The target was a toxin from Rhodopseudomonas, possibly a single domain of it: MAHNRRISPKARVDLDAIWSFIAADSEKAADAMIEQITAAFAMLTDNPNAGRLRPEISAAVRSFPVKRYLIFYVAEASGIKIIRVLHGRQDRSRQDLAP

The starting binder was an antibody Fv: VH: EVQLVESGGGLVKPGGSLRLSCAASGFTFSKYAMHWVRQTPEKRLEWVATISNDGSTTYFPDSVKGRFTISRDNAKNSLYLQMNSLRAEDTAVYYCARELYSRSRWSPAILDVWGQGTTVTVSS VL: DIVMTQTPLSLSVTPGQPASISCKSSQRVLLFIGAESLNWYLQKPGQSPQLLIYYVSVRFSGVPDRFSGSGSGTDFTLKISRVEAEDVGVYYCMQSSETPLTFGGGTKVEIK

Folding the sequences together gives this model.
């Protein structure tokens, strides 16, 4: 059965940027961070309510922390959609978090 | 400014060989995976070869596997395509292309810089 | 191999009017992490291809916002909201989810 986890184009670009930032010092550490984040995607797919609701952003958006990063996502009928993956100190008022 | 410049194209008879070169400038060549893509006379684009940033891994479609070899010299900022046993269907404009900065096994080939191309004609 | 089918083969567009190009893949172009790796390139007359859009809808640096990409699964679309003279050329979609990397057959856009 096709898995119902979807990753937005902007979230994919976020992952590329995270990898590049860490890889300036260590490619091994960059790979490890991506693996931790994607493991969290799998856990959230099985546990869509694990993240904190973010009603100040949107009624449906949740966030879940992985180290210094926040995964922003929405629950869907048969899975989740990953919206963004941002460093916890970024200004969210400037981010496109629309589901 | 980022540039890729191909050279080495020409006219060759079937069964012959040619070696194409691609000179890179304006970026840290050794950090990027590189590709060769060709454009046939019918204007179709066909992927021909990929080489990893350190040269350790190469990939080819079945149409050229065993006949073409891709290599790089990171000290000279140069990419090469050795083409052997050429056939009429290898006639094309050959482009070298840079993959958008590739960082891990998760990164797909997205070709953000292309050279101007060099023409290879395989004819009797 | 993933076959990429573009339609139409050519478009003749009045300046300032919209254009739409379809790209269909024979199977999903999903990356292991779950994003789709569907890219669009433009080859202007006498030039080499240039990247316009990657990951279906992400505009490459310097690409005007009149270009937009959309789609999912196996059906993808490039739209130009208002065609300008500089948009003339051949547009190619490409999948890079698996080797061999494969391109669509191209769509020629002209001004009439």
């Amino acid at each position: 059965m096709a898995h119902n986890r979807r990753i937005s184009p902007k979230a994919r670009v976020d992952l590329d940027a995270i990898w590049s930032f860490i890889a300036a010092d260590s490619e091994k550490a960059a790979d490890a961070m991506i693996e931790q984040i994607t493991a969290a995607f799998a856990m959230l797919t099985d546990n869509p309510n694990a993240g904190r609701l973010r009603p100040e952003i949107s009624a449906a958006v949740r966030s879940f922390p992985v180290k210094r990063y926040l995964i922003f996502y929405v629950a869907e009928a048969s899975g989740i959609k990953i919206i963004r993956v941002l460093h916890g100190r970024q200004d969210r008022s400037r981010q496109d978090l629309a589901p | 400014e980022v540039q890729l410049v191909e050279s080495g194209g020409g006219l060759v008879k079937p069964g012959g060989s040619l070696r194409l070169s691609c000179a890179a400038s304006g970026f840290t060549f050794s950090k990027y995976a590189m590709h060769w893509v060709r454009q046939t006379p019918e204007k179709r684009l066909e992927w021909v070869a990929t080489i990893s940033n350190d040269g350790s891994t190469t990939y080819f479609p079945d149409s050229v596997k065993g006949r073409f070899t891709i290599s790089r010299d990171n000290a000279k900022n140069s990419l090469y395509l050795q083409m052997n046993s050429l056939r009429a269907e290898d006639t094309a404009v050959y482009y070298c292309a840079r993959e958008l900065y590739s960082r891990s096994r998760w990164s797909p080939a997205i070709l953000d810089v292309w050279g101007q191309g060099t023409t290879v004609t395989v004819s009797s | 191999d993933i076959v990429m089918t573009q339609t139409p083969l050519s478009l003749s567009v009045t300046p300032g009017q919209p254009a739409s190009i379809s790209c269909k893949s024979s199977q999903r172009v999903l990356l292991f992490i779950g994003a789709e790796s569907l890219n669009w390139y433009l080859q202007k007359p006498g030039q080499s291809p240039q990247l316009l859009i990657y990951y279906v809808s992400v505009r490459f640096s310097g690409v005007p916002d009149r270009f937009s990409g959309s789609g999912s699964g196996t059906d993808f679309t490039l739209k130009i909201s208002r065609v300008e003279a500089e948009d003339v050329g051949v547009y190619y979609c490409m999948q890079s989810s698996e080797t061999p990397l494969t391109f669509g057959g191209g769509t020629k856009v002209e001004i009439k």

Binder residues are labelled HC or LC, for heavy or light chain, and numbered sequentially along each chain; unlabelled residues belong to the toxin. Every structure and binding outcome here was computed, and none was measured.

The site was mostly helical, running from Pro9 to Ser20 and from Glu27 to Phe41, with Arg5 and Ile7 on a strand. In the starting CDR-H3, HC Ser104 rested on Trp19, HC Arg105 formed a salt bridge with Glu35, and HC Trp106 lay against Ile34 and Glu35. The light chain's CDR-L1 met Ile7, Arg12 and Thr38, while CDR-L2 covered Pro9, Arg12, Val13 and Asp16.

## HC R103N and S104F

According to the prediction, the mutant carrying HC R103N and S104F bound far worse than the starting design, our first baseline. In CDR-H3, HC Arg103 had grazed Trp19 and Asp31, and HC Ser104 had sat against Trp19. The mutant could not be placed reliably. Phenylalanine may have crowded the tryptophan, but the two mutations' effects could not be separated.

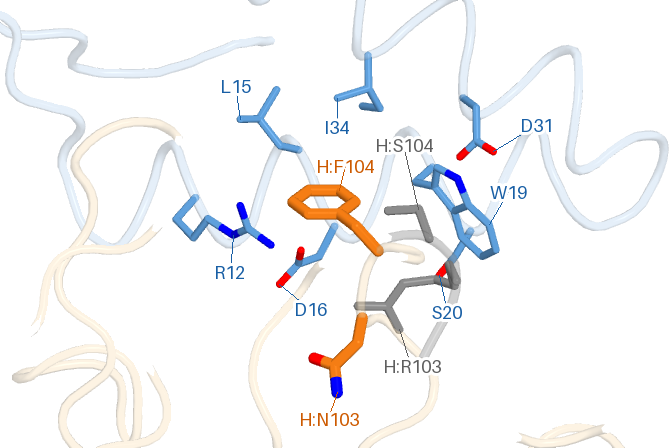
HC R103N and S104F overlaid on the baseline pose near toxin Trp19 and Asp31, with old side chains gray, new ones orange and toxin residues blue. In every panel, a dashed line is a polar contact in that particular model; the text goes by what most predictions agree on, which may be fewer bonds.

## HC S104D and LC Y54F

The mutant with HC S104D and LC Y54F lost a great deal of predicted affinity. Its position was uncertain. LC Tyr54, in the framework, had only brushed Val13, so an awkwardly buried charge between HC Asp104 and Trp19 was a tempting explanation, though neither mutation was tried alone.

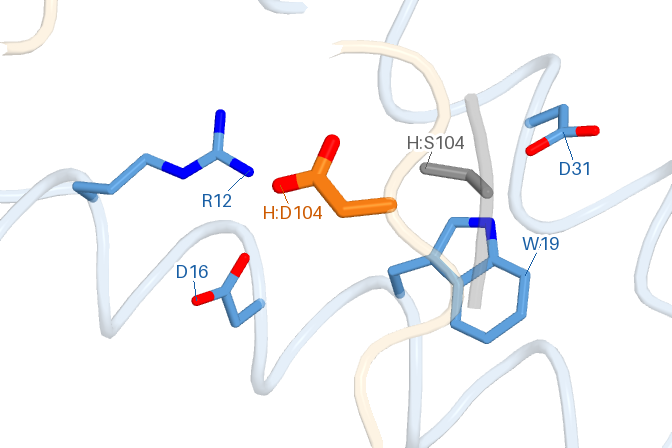
HC S104D overlaid on the baseline pose, with toxin Arg12, Asp16, Trp19 and Asp31.

## HC R103S

Next came HC R103S, and computed affinity worsened. No dependable pose emerged, and the arginine's faint contacts with Trp19 and Asp31 did little to explain the loss.

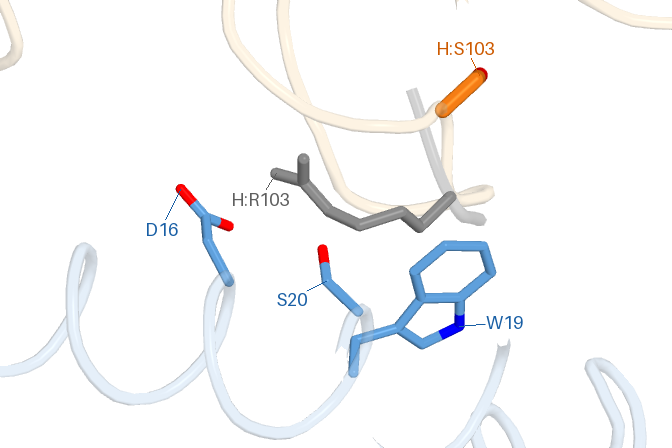
HC R103S beside toxin Asp16, Trp19 and Ser20.

## LC A35V and Y55V

Together, LC A35V and Y55V were predicted to be strongly affinity-reducing. LC Ala35 in CDR-L1 had leaned on Arg12. LC Tyr55 in CDR-L2 had spanned Pro9, Arg12, Val13 and Asp16, hydrogen bonding to both charged residues. Valine offers neither that reach nor a hydroxyl, a plausible cause of the loss, although the mutant had no trustworthy pose and either mutation could have contributed.

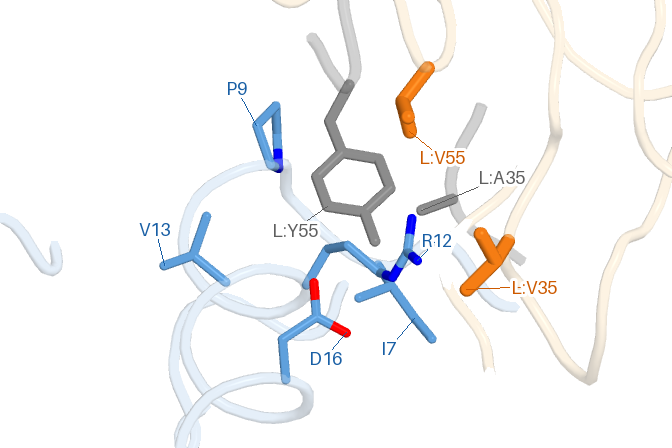
LC A35V and Y55V near toxin Pro9, Arg12, Val13 and Asp16.

## HC S102G and R103S

Built from the baseline, the HC S102G and R103S mutant was the stronger predicted binder. HC Ser102 had skimmed Trp19, while the glycine made no lasting contact. HC Ser103 now hydrogen bonded to Glu27, and HC Ser107 to Asp16, although LC Tyr55 lost its hydrogen bond to Arg12.

Recall that HC R103S alone had hurt. Glycine allows backbone angles that other residues resist, so it may have let CDR-H3 settle where the serines could reach their partners. Both mutations entered the baseline.

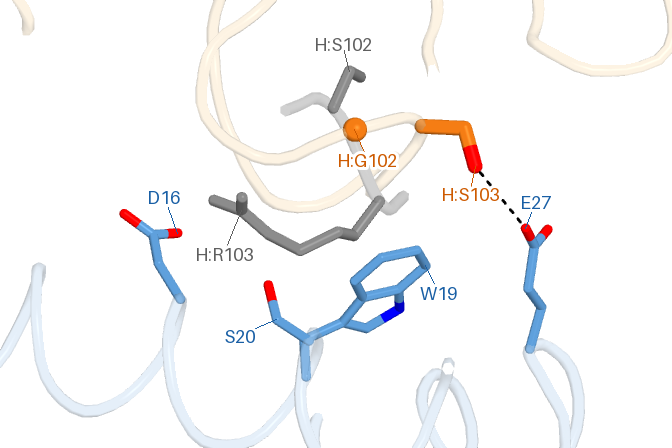
HC S102G and R103S with toxin Asp16, Trp19, Ser20 and Glu27.

## HC S30D

By the prediction, HC S30D bound about as well as the baseline, which stayed unchanged. Neither serine nor aspartate at this CDR-H1 position kept contact with the toxin, so the added charge presumably had little to act on.

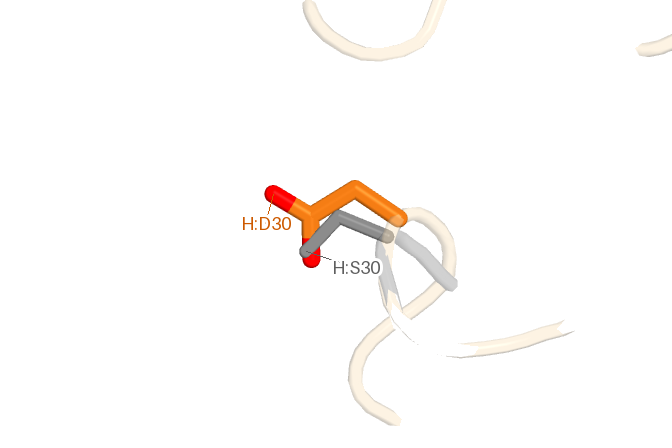
HC S30D, with no toxin residue close enough to be drawn.

## HC W106K

The HC W106K mutant suffered a large loss of modelled affinity. This CDR-H3 tryptophan had nestled against Trp19, Ile34 and Glu35, with a hydrogen bond to Asp31 and a backbone hydrogen bond to Arg12. The mutant found no convincing placement. Despite the acidic neighbours, a flexible positive side chain apparently could not replace the broad ring.

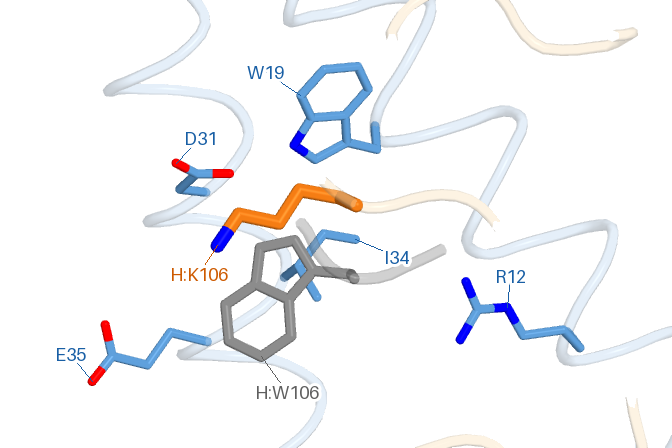
HC W106K among toxin Arg12, Trp19, Asp31, Ile34 and Glu35.

## HC Y101R

With HC Y101R, predicted affinity worsened sharply. The CDR-H3 tyrosine had rested against Asp16. You might expect arginine to pair with that aspartate, but no reliable pose supported the idea. The ring's shape probably mattered more than an opposite charge.

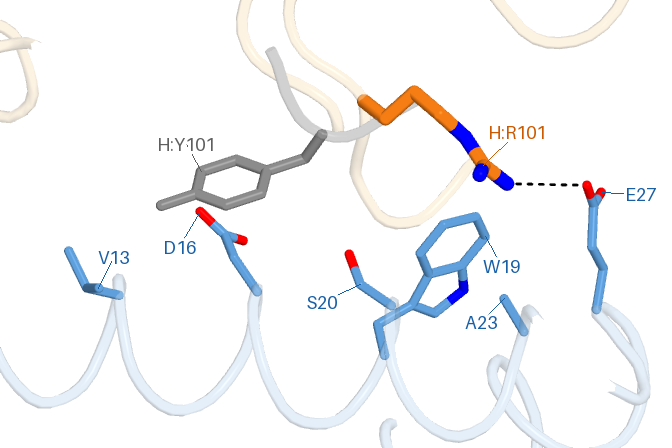
HC Y101R near toxin Asp16, Trp19 and Ser20.

## LC Y55Q

LC Y55Q came out as severely affinity-reducing in the prediction. The tyrosine had covered Pro9, Arg12, Val13 and Asp16 and hydrogen bonded to Asp16; the mutant's pose was unresolved. Glutamine can also form hydrogen bonds, which suggested that the missing ingredient was the flat aromatic surface.

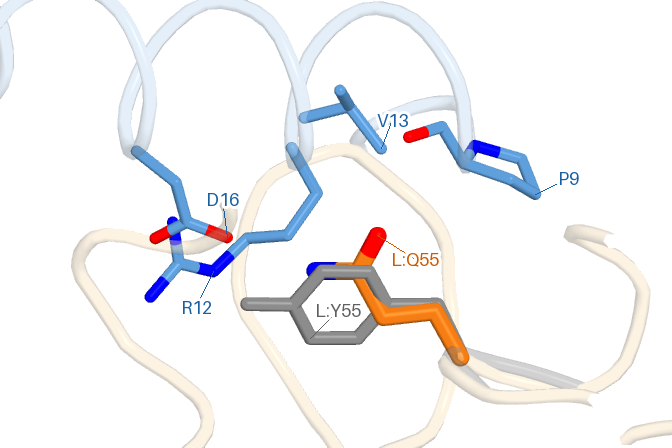
LC Y55Q overlaid on the baseline pose, with toxin Pro9, Arg12, Val13 and Asp16.

## LC F32S

Introducing LC F32S into the baseline gave a stronger predicted binder, and the mutation was carried forward. Both phenylalanine and serine at this CDR-L1 position made only glancing contact with Arg5, so the contacts did not explain the gain.

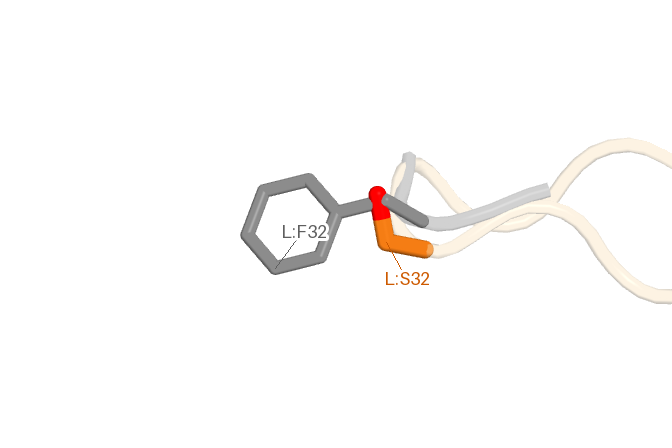
LC F32S, with no toxin residue near enough to appear.

## HC S107Y

According to the prediction, HC S107Y bound worse than the baseline. The CDR-H3 serine's hydrogen bond to Asp16 gave way to tyrosine packing against Asp16 and Trp19. Glu27 switched its hydrogen bond from HC Ser103 to HC Asn53, and LC Ile33 came off Ile7. The larger residue seemed to buy surface contact at the expense of the surrounding fit.

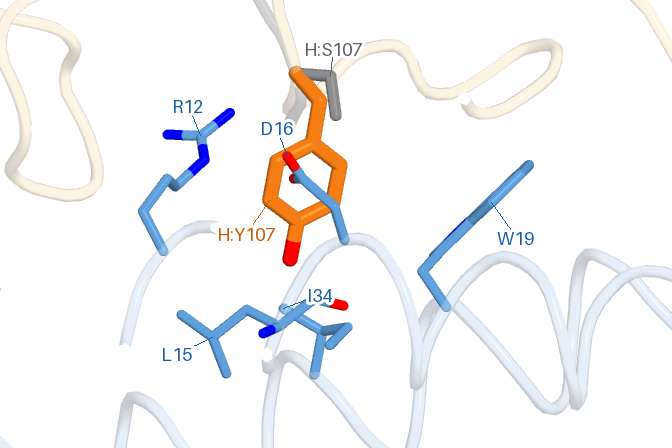
HC S107Y near toxin Arg12, Asp16 and Trp19.

## HC P108F and LC V58L

The mutant combining HC P108F and LC V58L lost computed affinity. HC Pro108 in CDR-H3 had brushed Arg12, whereas phenylalanine held no contact. In CDR-L2, LC Leu58 kept the valine's contact with Pro9 but lost Val13.

CDR-H3 also changed partners. HC Arg105 moved its salt bridge from Glu35 to Glu27, HC Ser103 left Glu27 and replaced HC Ser104 against Trp19, and HC Tyr101 gained a backbone hydrogen bond to Ser20. Removing a rigid proline may have reshaped the loop, but neither mutation was isolated.

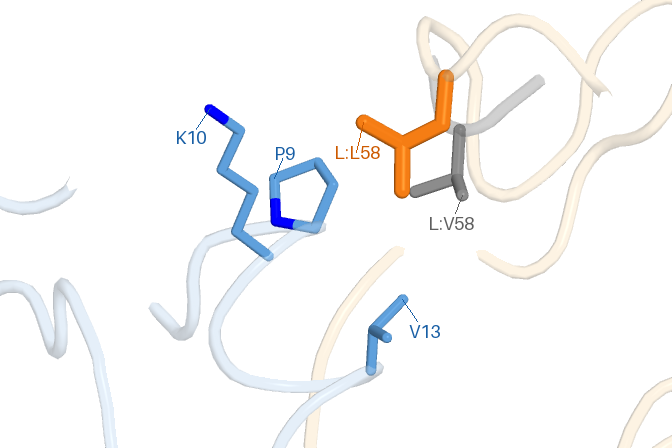
LC V58L beside toxin Pro9, Lys10 and Val13.

## LC Y55Q on the updated baseline

LC Y55Q was tried again, now alongside LC Ser32, and predicted affinity fell steeply. Once more there was no credible pose. The change in CDR-L1 evidently could not make up for losing the tyrosine's coverage of Pro9, Arg12, Val13 and Asp16.

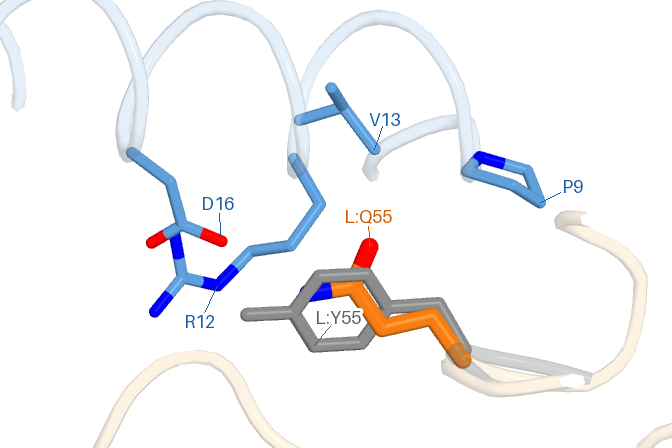
LC Y55Q overlaid on the updated baseline pose, near toxin Pro9, Arg12, Val13 and Asp16.

## HC S103R and R105F

The pair HC S103R and R105F was computed to be affinity-reducing. HC Arg103 traded the serine's hydrogen bond to Glu27 for packing against Trp19 and a salt bridge with Asp31. HC Phe105 lost the arginine's bridge to Glu35 and found no stable partner. Meanwhile, HC Trp106 left Glu35 and gained packing against Arg12, Leu15 and Asp16. The new contacts apparently did not repay those lost, though the blame could not be divided between the mutations.

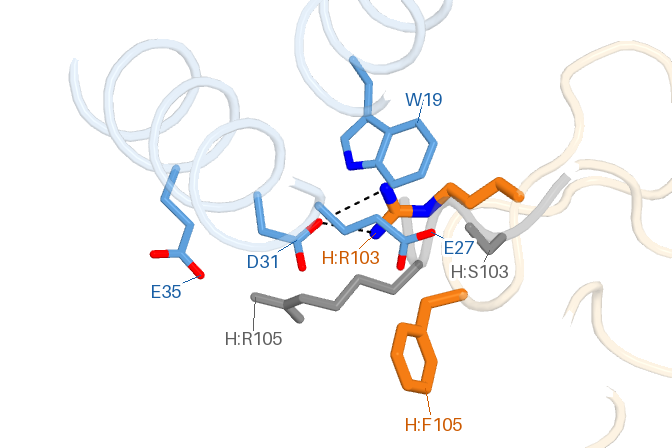
HC S103R and R105F with toxin Trp19, Glu27, Asp31 and Glu35.

## LC L31D

Made from the baseline, the LC L31D mutant was predicted to be the stronger binder. The CDR-L1 leucine had scarcely reached Arg12, whereas aspartate formed a salt bridge with it. Giving that positive charge a negative partner likely outweighed the loss of packing between LC Ile33 and Ile7. This mutant became the baseline.

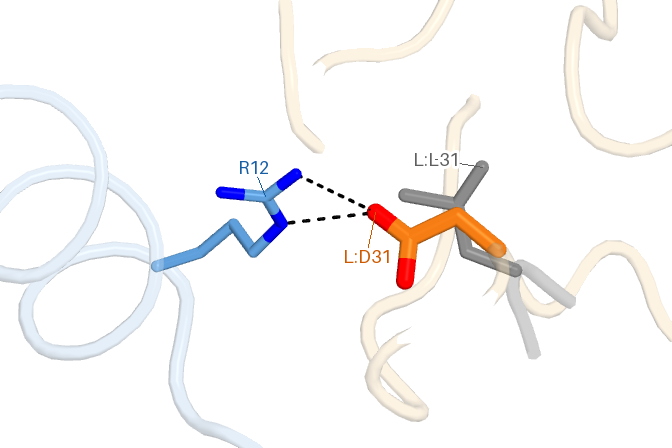
LC L31D beside toxin Arg12.

## LC Y55K

The prediction had LC Y55K binding far worse than the baseline. The mutant could not be positioned with confidence. Lysine might have paired with Asp16, but it would also have sat near the positive Arg12. Like valine and glutamine, it lacked a ring to lay across Pro9 and Val13, the simplest explanation common to all three.

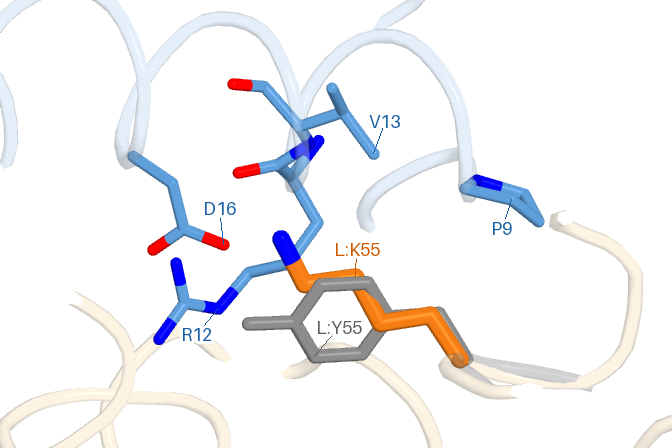
LC Y55K overlaid on the baseline pose, with toxin Pro9, Arg12, Val13 and Asp16.

## HC S103N

The HC S103N mutant roughly kept its predicted affinity, and the baseline stood. Asparagine gave up the serine's hydrogen bond to Glu27 and only grazed Trp19. However, HC Asn53 picked up a hydrogen bond to Glu27, which may have balanced the exchange.

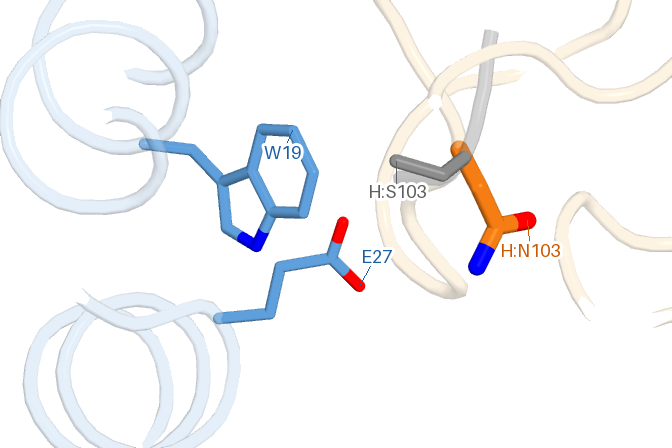
HC S103N near toxin Trp19 and Glu27.

## HC W106L and LC G34I

With HC W106L and LC G34I, modelled affinity worsened greatly. HC Leu106 still met Ile34 but lost the tryptophan's hydrogen bonds to Arg12 and Asp31 and its packing against Glu35. In CDR-L1, LC Ile34 pressed on Arg5, where glycine had only skimmed Arg5 and Ile7.

Elsewhere, HC Tyr101 shifted from Asp16 to Trp19, and HC Arg105 took up Glu27 and Trp19 as HC Ser103 and HC Ser104 released them. Given HC W106K, the missing tryptophan was the likelier cause, although LC G34I could have contributed.

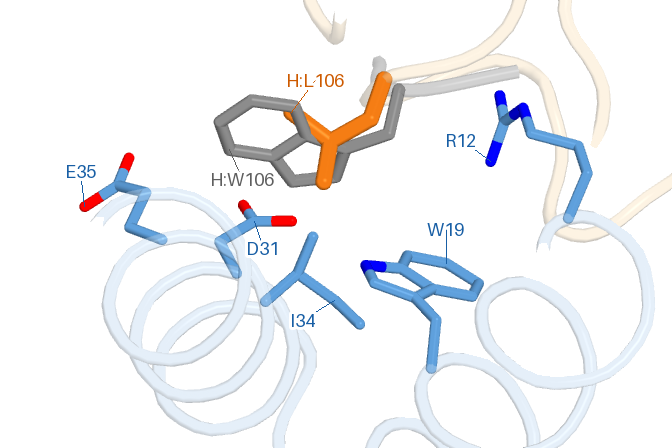
HC W106L among toxin Arg12, Trp19, Asp31, Ile34 and Glu35.

## The resulting design

The best design in the series was: VH: EVQLVESGGGLVKPGGSLRLSCAASGFTFSKYAMHWVRQTPEKRLEWVATISNDGSTTYFPDSVKGRFTISRDNAKNSLYLQMNSLRAEDTAVYYCARELYGSSRWSPAILDVWGQGTTVTVSS VL: DIVMTQTPLSLSVTPGQPASISCKSSQRVLDSIGAESLNWYLQKPGQSPQLLIYYVSVRFSGVPDRFSGSGSGTDFTLKISRVEAEDVGVYYCMQSSETPLTFGGGTKVEIK

It carried HC S102G and R103S with LC L31D and F32S. It was predicted to bind far better than the start, with moderate confidence in the modelled interface.

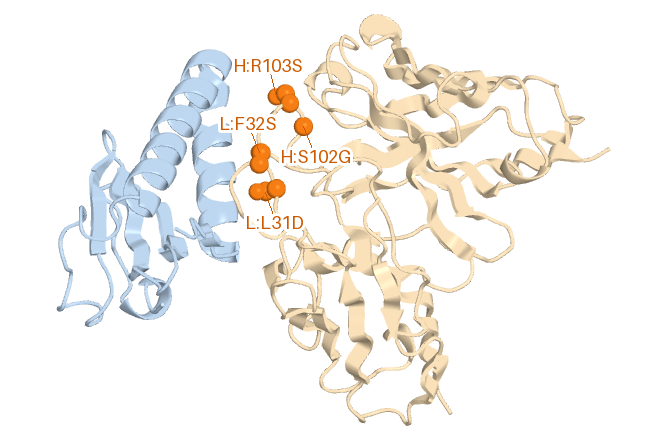
The whole final complex, with the toxin pale blue, the binder pale orange and side chains that differ from the start as orange spheres.

So what did this toxin want from a binder? Above all, the predictions favored aromatic side chains against its helices: HC Trp106 on Ile34 and Glu35, LC Tyr55 across Pro9, Arg12, Val13 and Asp16, and HC Tyr101 on Asp16. Aliphatic residues completed the modelled packing, with LC Ile33 against Arg12, Leu15 and Thr38, LC Ala35 against Arg12, and LC Val58 against Pro9 and Val13.

Around that core, they favored complementary charges, with LC Asp31 facing toxin Arg12 and HC Arg105 facing toxin Asp31 and Glu35. They also preferred small or polar residues nearby: HC Ser107 for Asp16, LC Ser32 over phenylalanine, and serine or asparagine at HC 103 alongside HC Gly102.

The predictions argued against trading the core aromatics for charged or smaller polar residues, even beside an inviting opposite charge, and against a bulky ring at HC 107. More tentatively, since these mutations came in pairs, they discouraged bulk or charge at HC 104 and replacing HC Arg105, HC Pro108 or LC Val58. The favored approach was to keep the aromatic core intact and match the toxin's charges from the positions around it.